# Designing a minibinder against a BAH domain-containing protein

The target is a BAH domain-containing protein from *Caenorhabditis tropicalis*, possibly just one domain of it.

Target sequence: MENILHLAERSKELILDKSVIYSYSLNTFVKYWLDHRIDNLKFLTIRMRWFAEASIFNGIESRITETTEVVNYRSYTGELYRLSPGKRLRRGDGVIASLCYNPRTDTLNFGVVAVE

Starting minibinder: SNSLMDQFGSQGFSLTEEGGEYLLGIALFKSEDEDEPLVAFKITVSEKVFDKLIDAVEFSEDPDAFFNILRNDLVDKINAKIKEKLAEAKAANQ

The binder's first strand pairs with target residues K12 to D17 through backbone hydrogen bonds. Its other strands cover target Y76, while its helices meet target L7, R10 and K18. All structures and binding effects here come from computation, not from experiment.

Each mutant is compared with the template, the best design so far. Mutated positions always belong to the binder.

## 1. L15D/F67H

L15 pairs with the backbone of target I15 and D17 and rests on L16; F67 lies against target L7 and R10. Predicted binding is essentially unchanged, and the template stays. D15 loses the pairing with target D17 but makes other hydrogen bonds to the D17 and K18 backbone, while H67 keeps only R10. The new polar contacts may offset the lost ones.

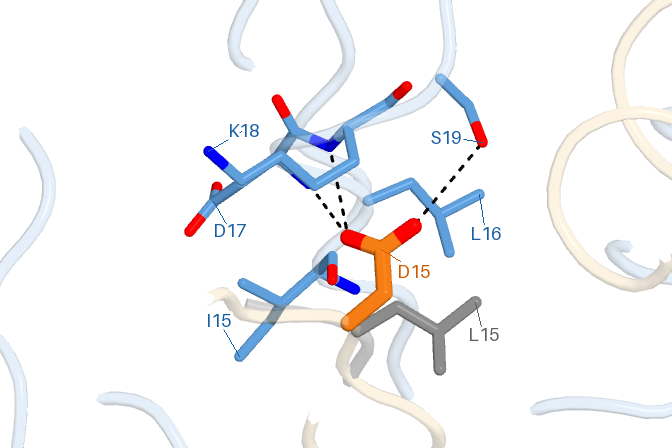
L15D near target I15 to S19, with the old side chain gray, the new one orange and target residues blue. Only one of the repeated predictions is pictured each time, with dashes for its possible hydrogen bonds; a bond that most other predictions lack is treated as absent in the text.

## 2. L15H/R71Q

L15 again sits on target L16, and R71 is near the like charge of target R10. The modelled interface deteriorates. H15 keeps the strand pairing and adds a hydrogen bond to target S19, while Q71 makes no lasting contact. These seemingly helpful changes do not explain the loss.

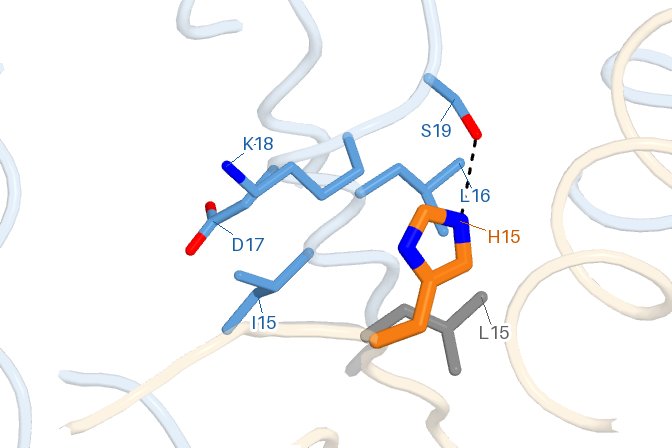
L15H beside target I15 to S19.

## 3. S10K/E17L

S10 touches target K12 and hydrogen-bonds to N40; E17 forms a salt bridge with target K18. This pair is expected to reduce affinity sharply. K10 trades the bond to target N40 for one to the E9 backbone, and L17 cannot form a salt bridge. Placing lysine between the positive target R10 and K12 may be costly, though its effect is not isolated.

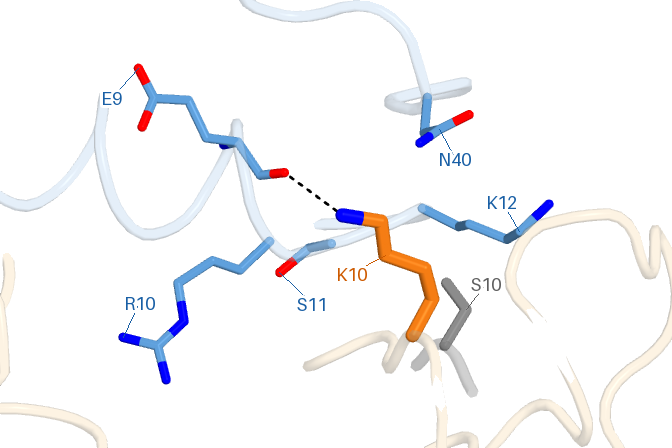
S10K among target E9 to K12 and N40.

## 4. S31D/F59V/N79D

S31 grazes target K12, while F59 and N79 have no stable target contact. The combination is computed to be unfavorable. The replacements are just as remote, so the contacts offer no explanation.

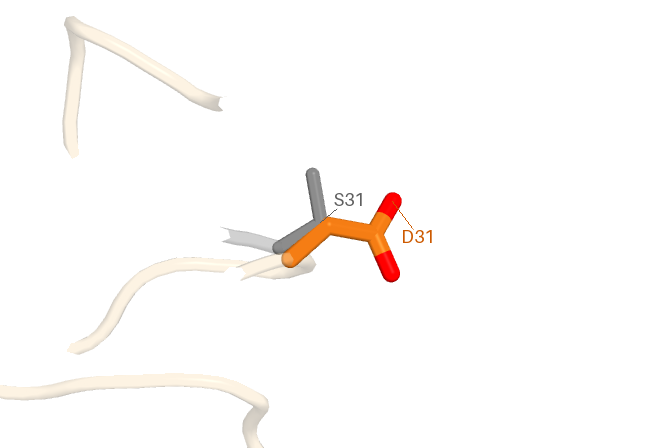
S31D, with no target residue near enough to show.

## 5. G19N/F59Y/D73E

None of these binder residues consistently touches the target. Predicted binding is about the same, and the template is retained. The new side chains also stay clear of the interface, which probably explains the tolerance.

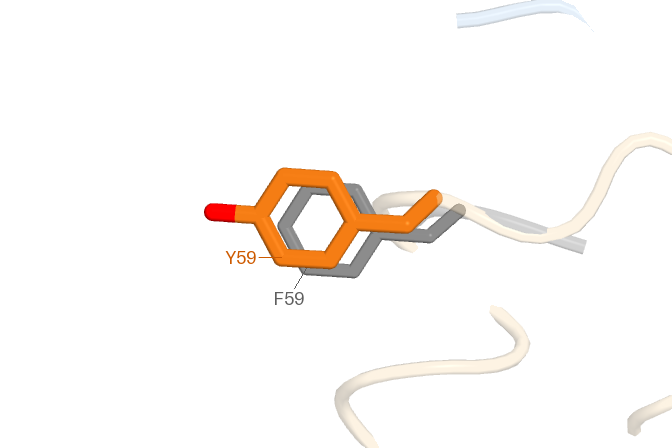
F59Y, with no target residue in drawing range.

## 6. L15Y/F29H/S60F

L15 belongs to the paired strand, F29 contacts target K12 and Y76, and the S60 backbone bonds to target N3. Predicted binding is reduced. Y15 reaches target S19 but no longer pairs with D17, H29 loses target Y76, and F60 exchanges its hydrogen bond for packing on target M1 and N3. Poorer coverage of Y76 is one plausible cause.

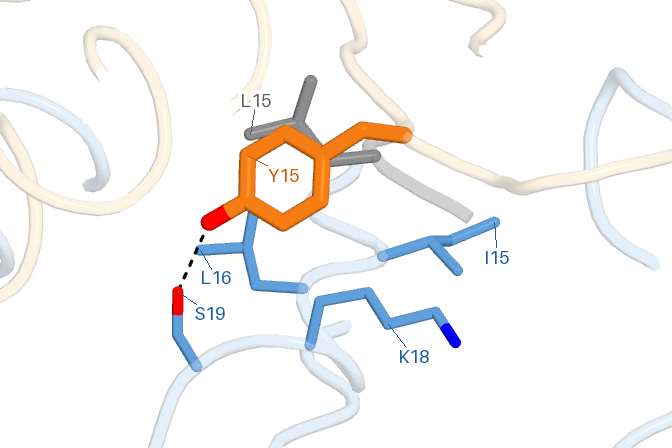
L15Y with target I15, L16, K18 and S19.

## 7. E17R/S60L/D62S

E17 bridges to target K18, and the S60 and D62 backbones bond to target N3. The modelled interface holds level, so the template stands. R17 forms a salt bridge with target D17, and binder D51 now pairs with target K18. S62 keeps its bond, while L60 only brushes target N3. The charge reversal seems tolerable because both charges are on offer here.

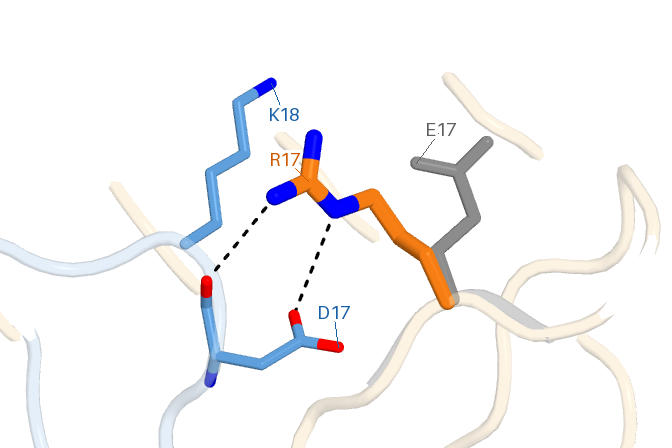
E17R next to target D17 and K18.

## 8. G12A/F67Y

G12, in the paired strand, hardly touches target E13; F67 covers target L7 and R10. Predicted binding is improved, and this mutant becomes the template. A12 packs against target E13 and Y76, Y67 preserves both contacts, and binder E32 reaches target N40. Alanine may fill a small gap and stiffen the strand, but the mutations are not tested separately.

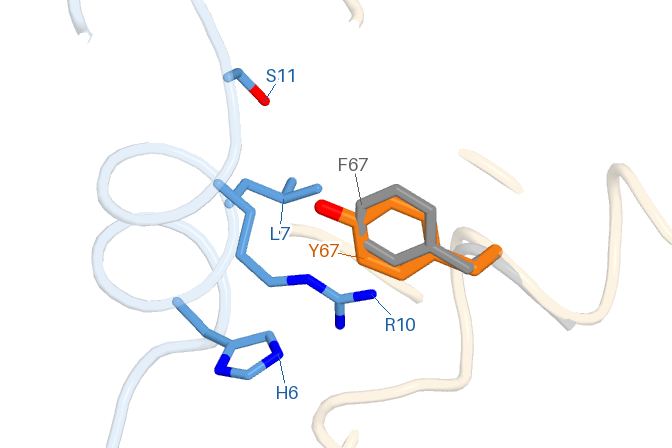
F67Y beside target H6, L7, R10 and S11.

## 9. F13L/A27H/A65E

F13 pairs with the backbone of target E13 and I15 and lies on L14. A27 touches target Y76, and A65 skims target N3. Together the mutations are expected to enhance affinity, and all are carried into the new template.

L13 preserves the pairing and packing, H27 adds a hydrogen bond to the target Y76 backbone, and E65 remains marginal. Target R10 gains a salt bridge from binder D6 and backbone pairing with binder Q11, although binder A12, T16 and E17 lose packing. Leucine may seat the strand better, or histidine may anchor the sheet; neither can be credited alone.

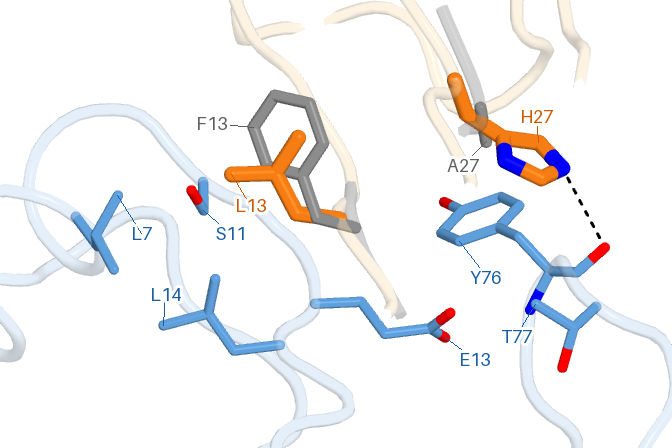
F13L and A27H with target L7, S11, E13, L14, Y76 and T77.

## 10. I54A/S60T

I54 packs against target K18 and S19, while S60 only grazes target M1 and N3. Predicted binding is unchanged, and neither mutation is kept. A54 retains target K18 and a backbone hydrogen bond to S19; T60 has no persistent contact. Binder E58 loses its contacts with target S19 and V20, but renewed pairing of binder L15 with target D17 may compensate.

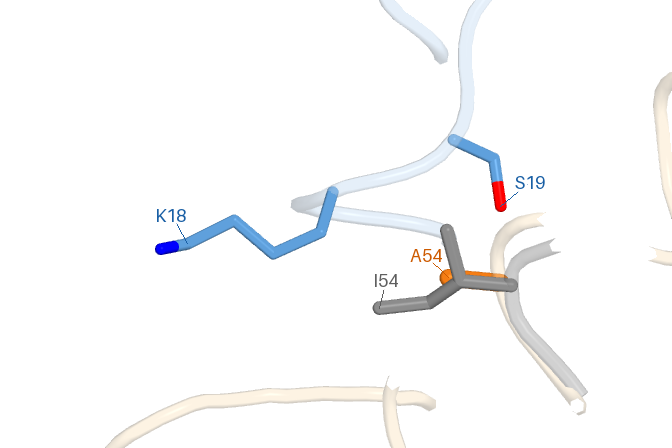
I54A near target K18 and S19.

## 11. S10E/Y67F

S10 hydrogen-bonds to target N40 and the R10 backbone; Y67 lies on target L7 and R10. The pair is computed to be neutral, leaving the template in place. E10 loses those bonds but packs along target R10 to K12, where the positive charges may suit it. F67 keeps both contacts, suggesting that the tyrosine hydroxyl is dispensable.

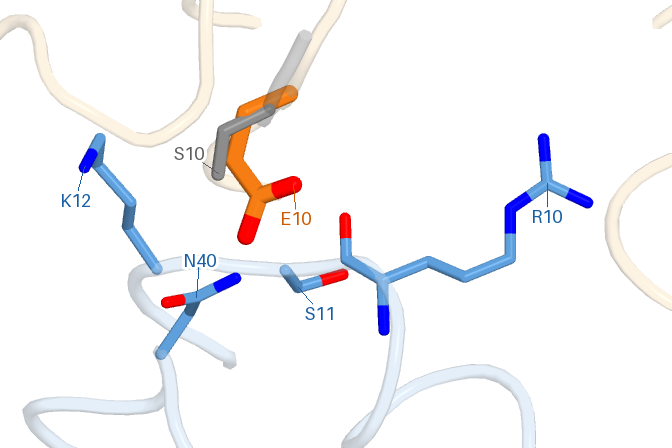
S10E with target R10, S11, K12 and N40.

## 12. F29W/E65L

F29 contacts target K12 and Y76, and E65 scarcely reaches target N3. No real change in affinity is expected, so the template continues. W29 keeps both partners, and the L65 backbone bonds to target N3. Binder D35 loses its salt bridge to target K42, perhaps balanced by new bonds around N3.

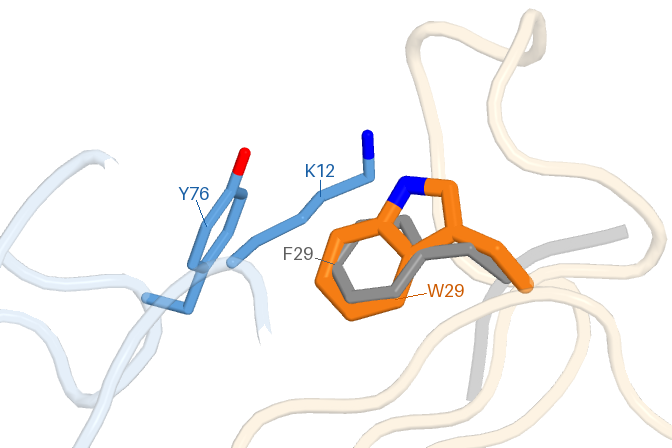
F29W against target K12 and Y76.

## 13. L13M/D35A/E58V

L13 rests on target L14, D35 bridges to target K42, and E58 touches target S19 and hydrogen-bonds to the V20 backbone. The set is computed to be unfavorable. M13 keeps the strand pairing but loses target L14, and A35 gives up the salt bridge. V58 still touches target V20 but lacks that hydrogen bond, bonding instead to the M1 backbone. Any of these losses could contribute.

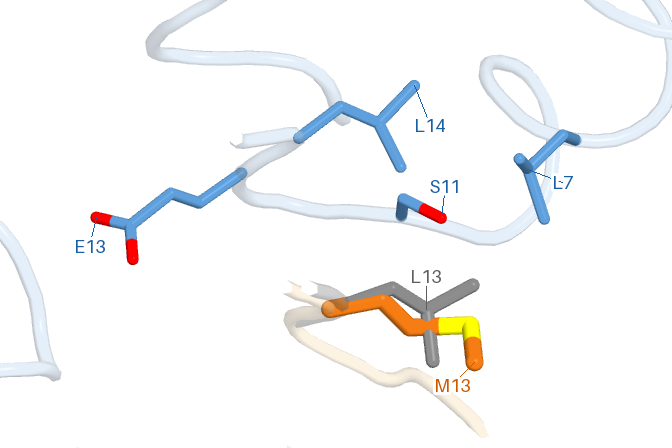
L13M near target L7, S11, E13 and L14.

## 14. F29I/E32D/S60D

F29 lies on target K12 and Y76, E32 contacts target K12 and N40, and S60 is peripheral. The modelled interface is about as good as before, and the template is retained. I29 keeps both partners, D32 hydrogen-bonds to target N40, and D60 makes no steady contact. Position 29 apparently needs hydrophobic bulk more than an aromatic ring.

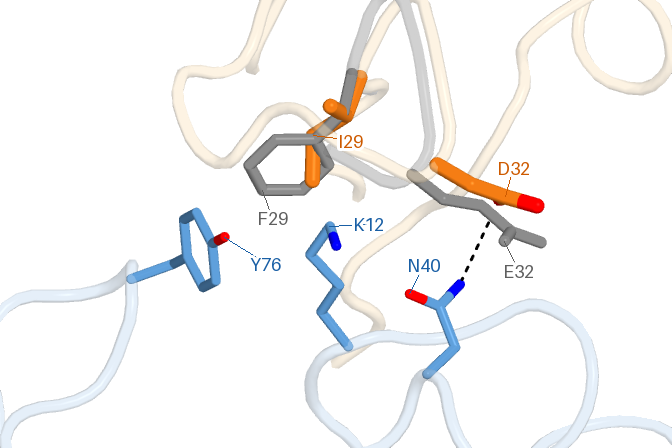
F29I and E32D with target K12, N40 and Y76.

## 15. L13N/E58D/F66L

L13 packs on target L14, E58 on target S19 and V20, and F66 on target L7. Predicted binding is greatly reduced. The mutant has no reliable placement on the target, so its contacts cannot be read. A polar asparagine may be ill suited to facing L14, though the shorter residues at 58 and 66 could also matter.

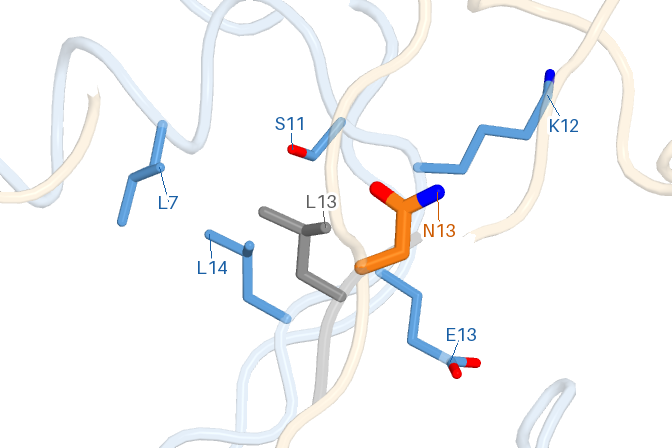
L13N, overlaid on the template's pose, near target L7 and S11 to L14.

## 16. L13N/A56L

L13 lies in the paired strand against target L14, while A56 makes only glancing contact with target N3. The modelled interface deteriorates severely, again without a dependable pose. L13N is shared with mutant 15, making it the likeliest cause, although it is never tested alone.

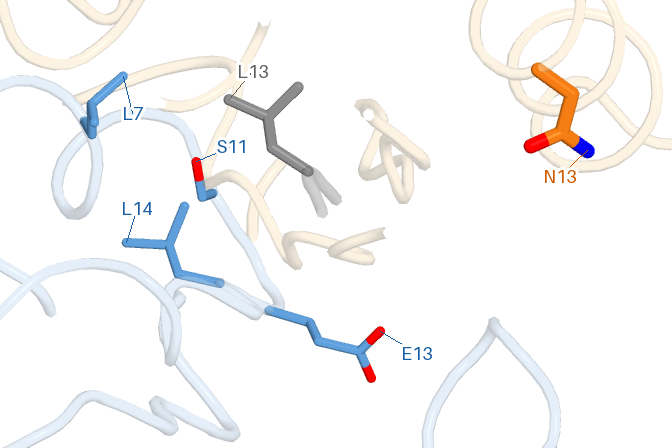
L13N, superimposed on the template's pose, with target L7, S11, E13 and L14.

## What the target asks of a binder

The best design is mutant 9, carrying G12A/F13L/A27H/A65E/F67Y. Its predicted binding is far better than that of the start, and its interface is modelled with confidence.

Final sequence: SNSLMDQFGSQALSLTEEGGEYLLGIHLFKSEDEDEPLVAFKITVSEKVFDKLIDAVEFSEDPDEFYNILRNDLVDKINAKIKEKLAEAKAANQ

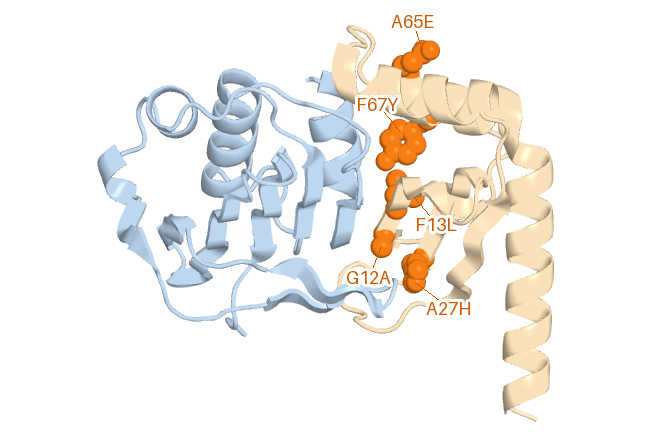
The final complex, with the target pale blue, the binder pale orange and the mutated side chains as orange spheres.

The predictions favor a binder strand, positions 11 to 15, paired with the target backbone from R10 to I15. They favor a small alanine at 12 and a hydrophobic residue, best leucine, at 13 against target L14. Target Y76 is well served by a hydrogen-bonding histidine at 27 and a bulky hydrophobe at 29, whether phenylalanine, tryptophan or isoleucine. Aromatic residues at 66 and 67 cover target L7, acidic D6 and D35 meet target R10 and K42, and E58 bonds to the target V20 backbone. Position 60 tolerates varied side chains.

The predictions argue most strongly against asparagine at 13. With less certainty, because the mutations come in groups, they also disfavor lysine at 10, histidine or tyrosine at 15, and removing the acids at 35 and 58.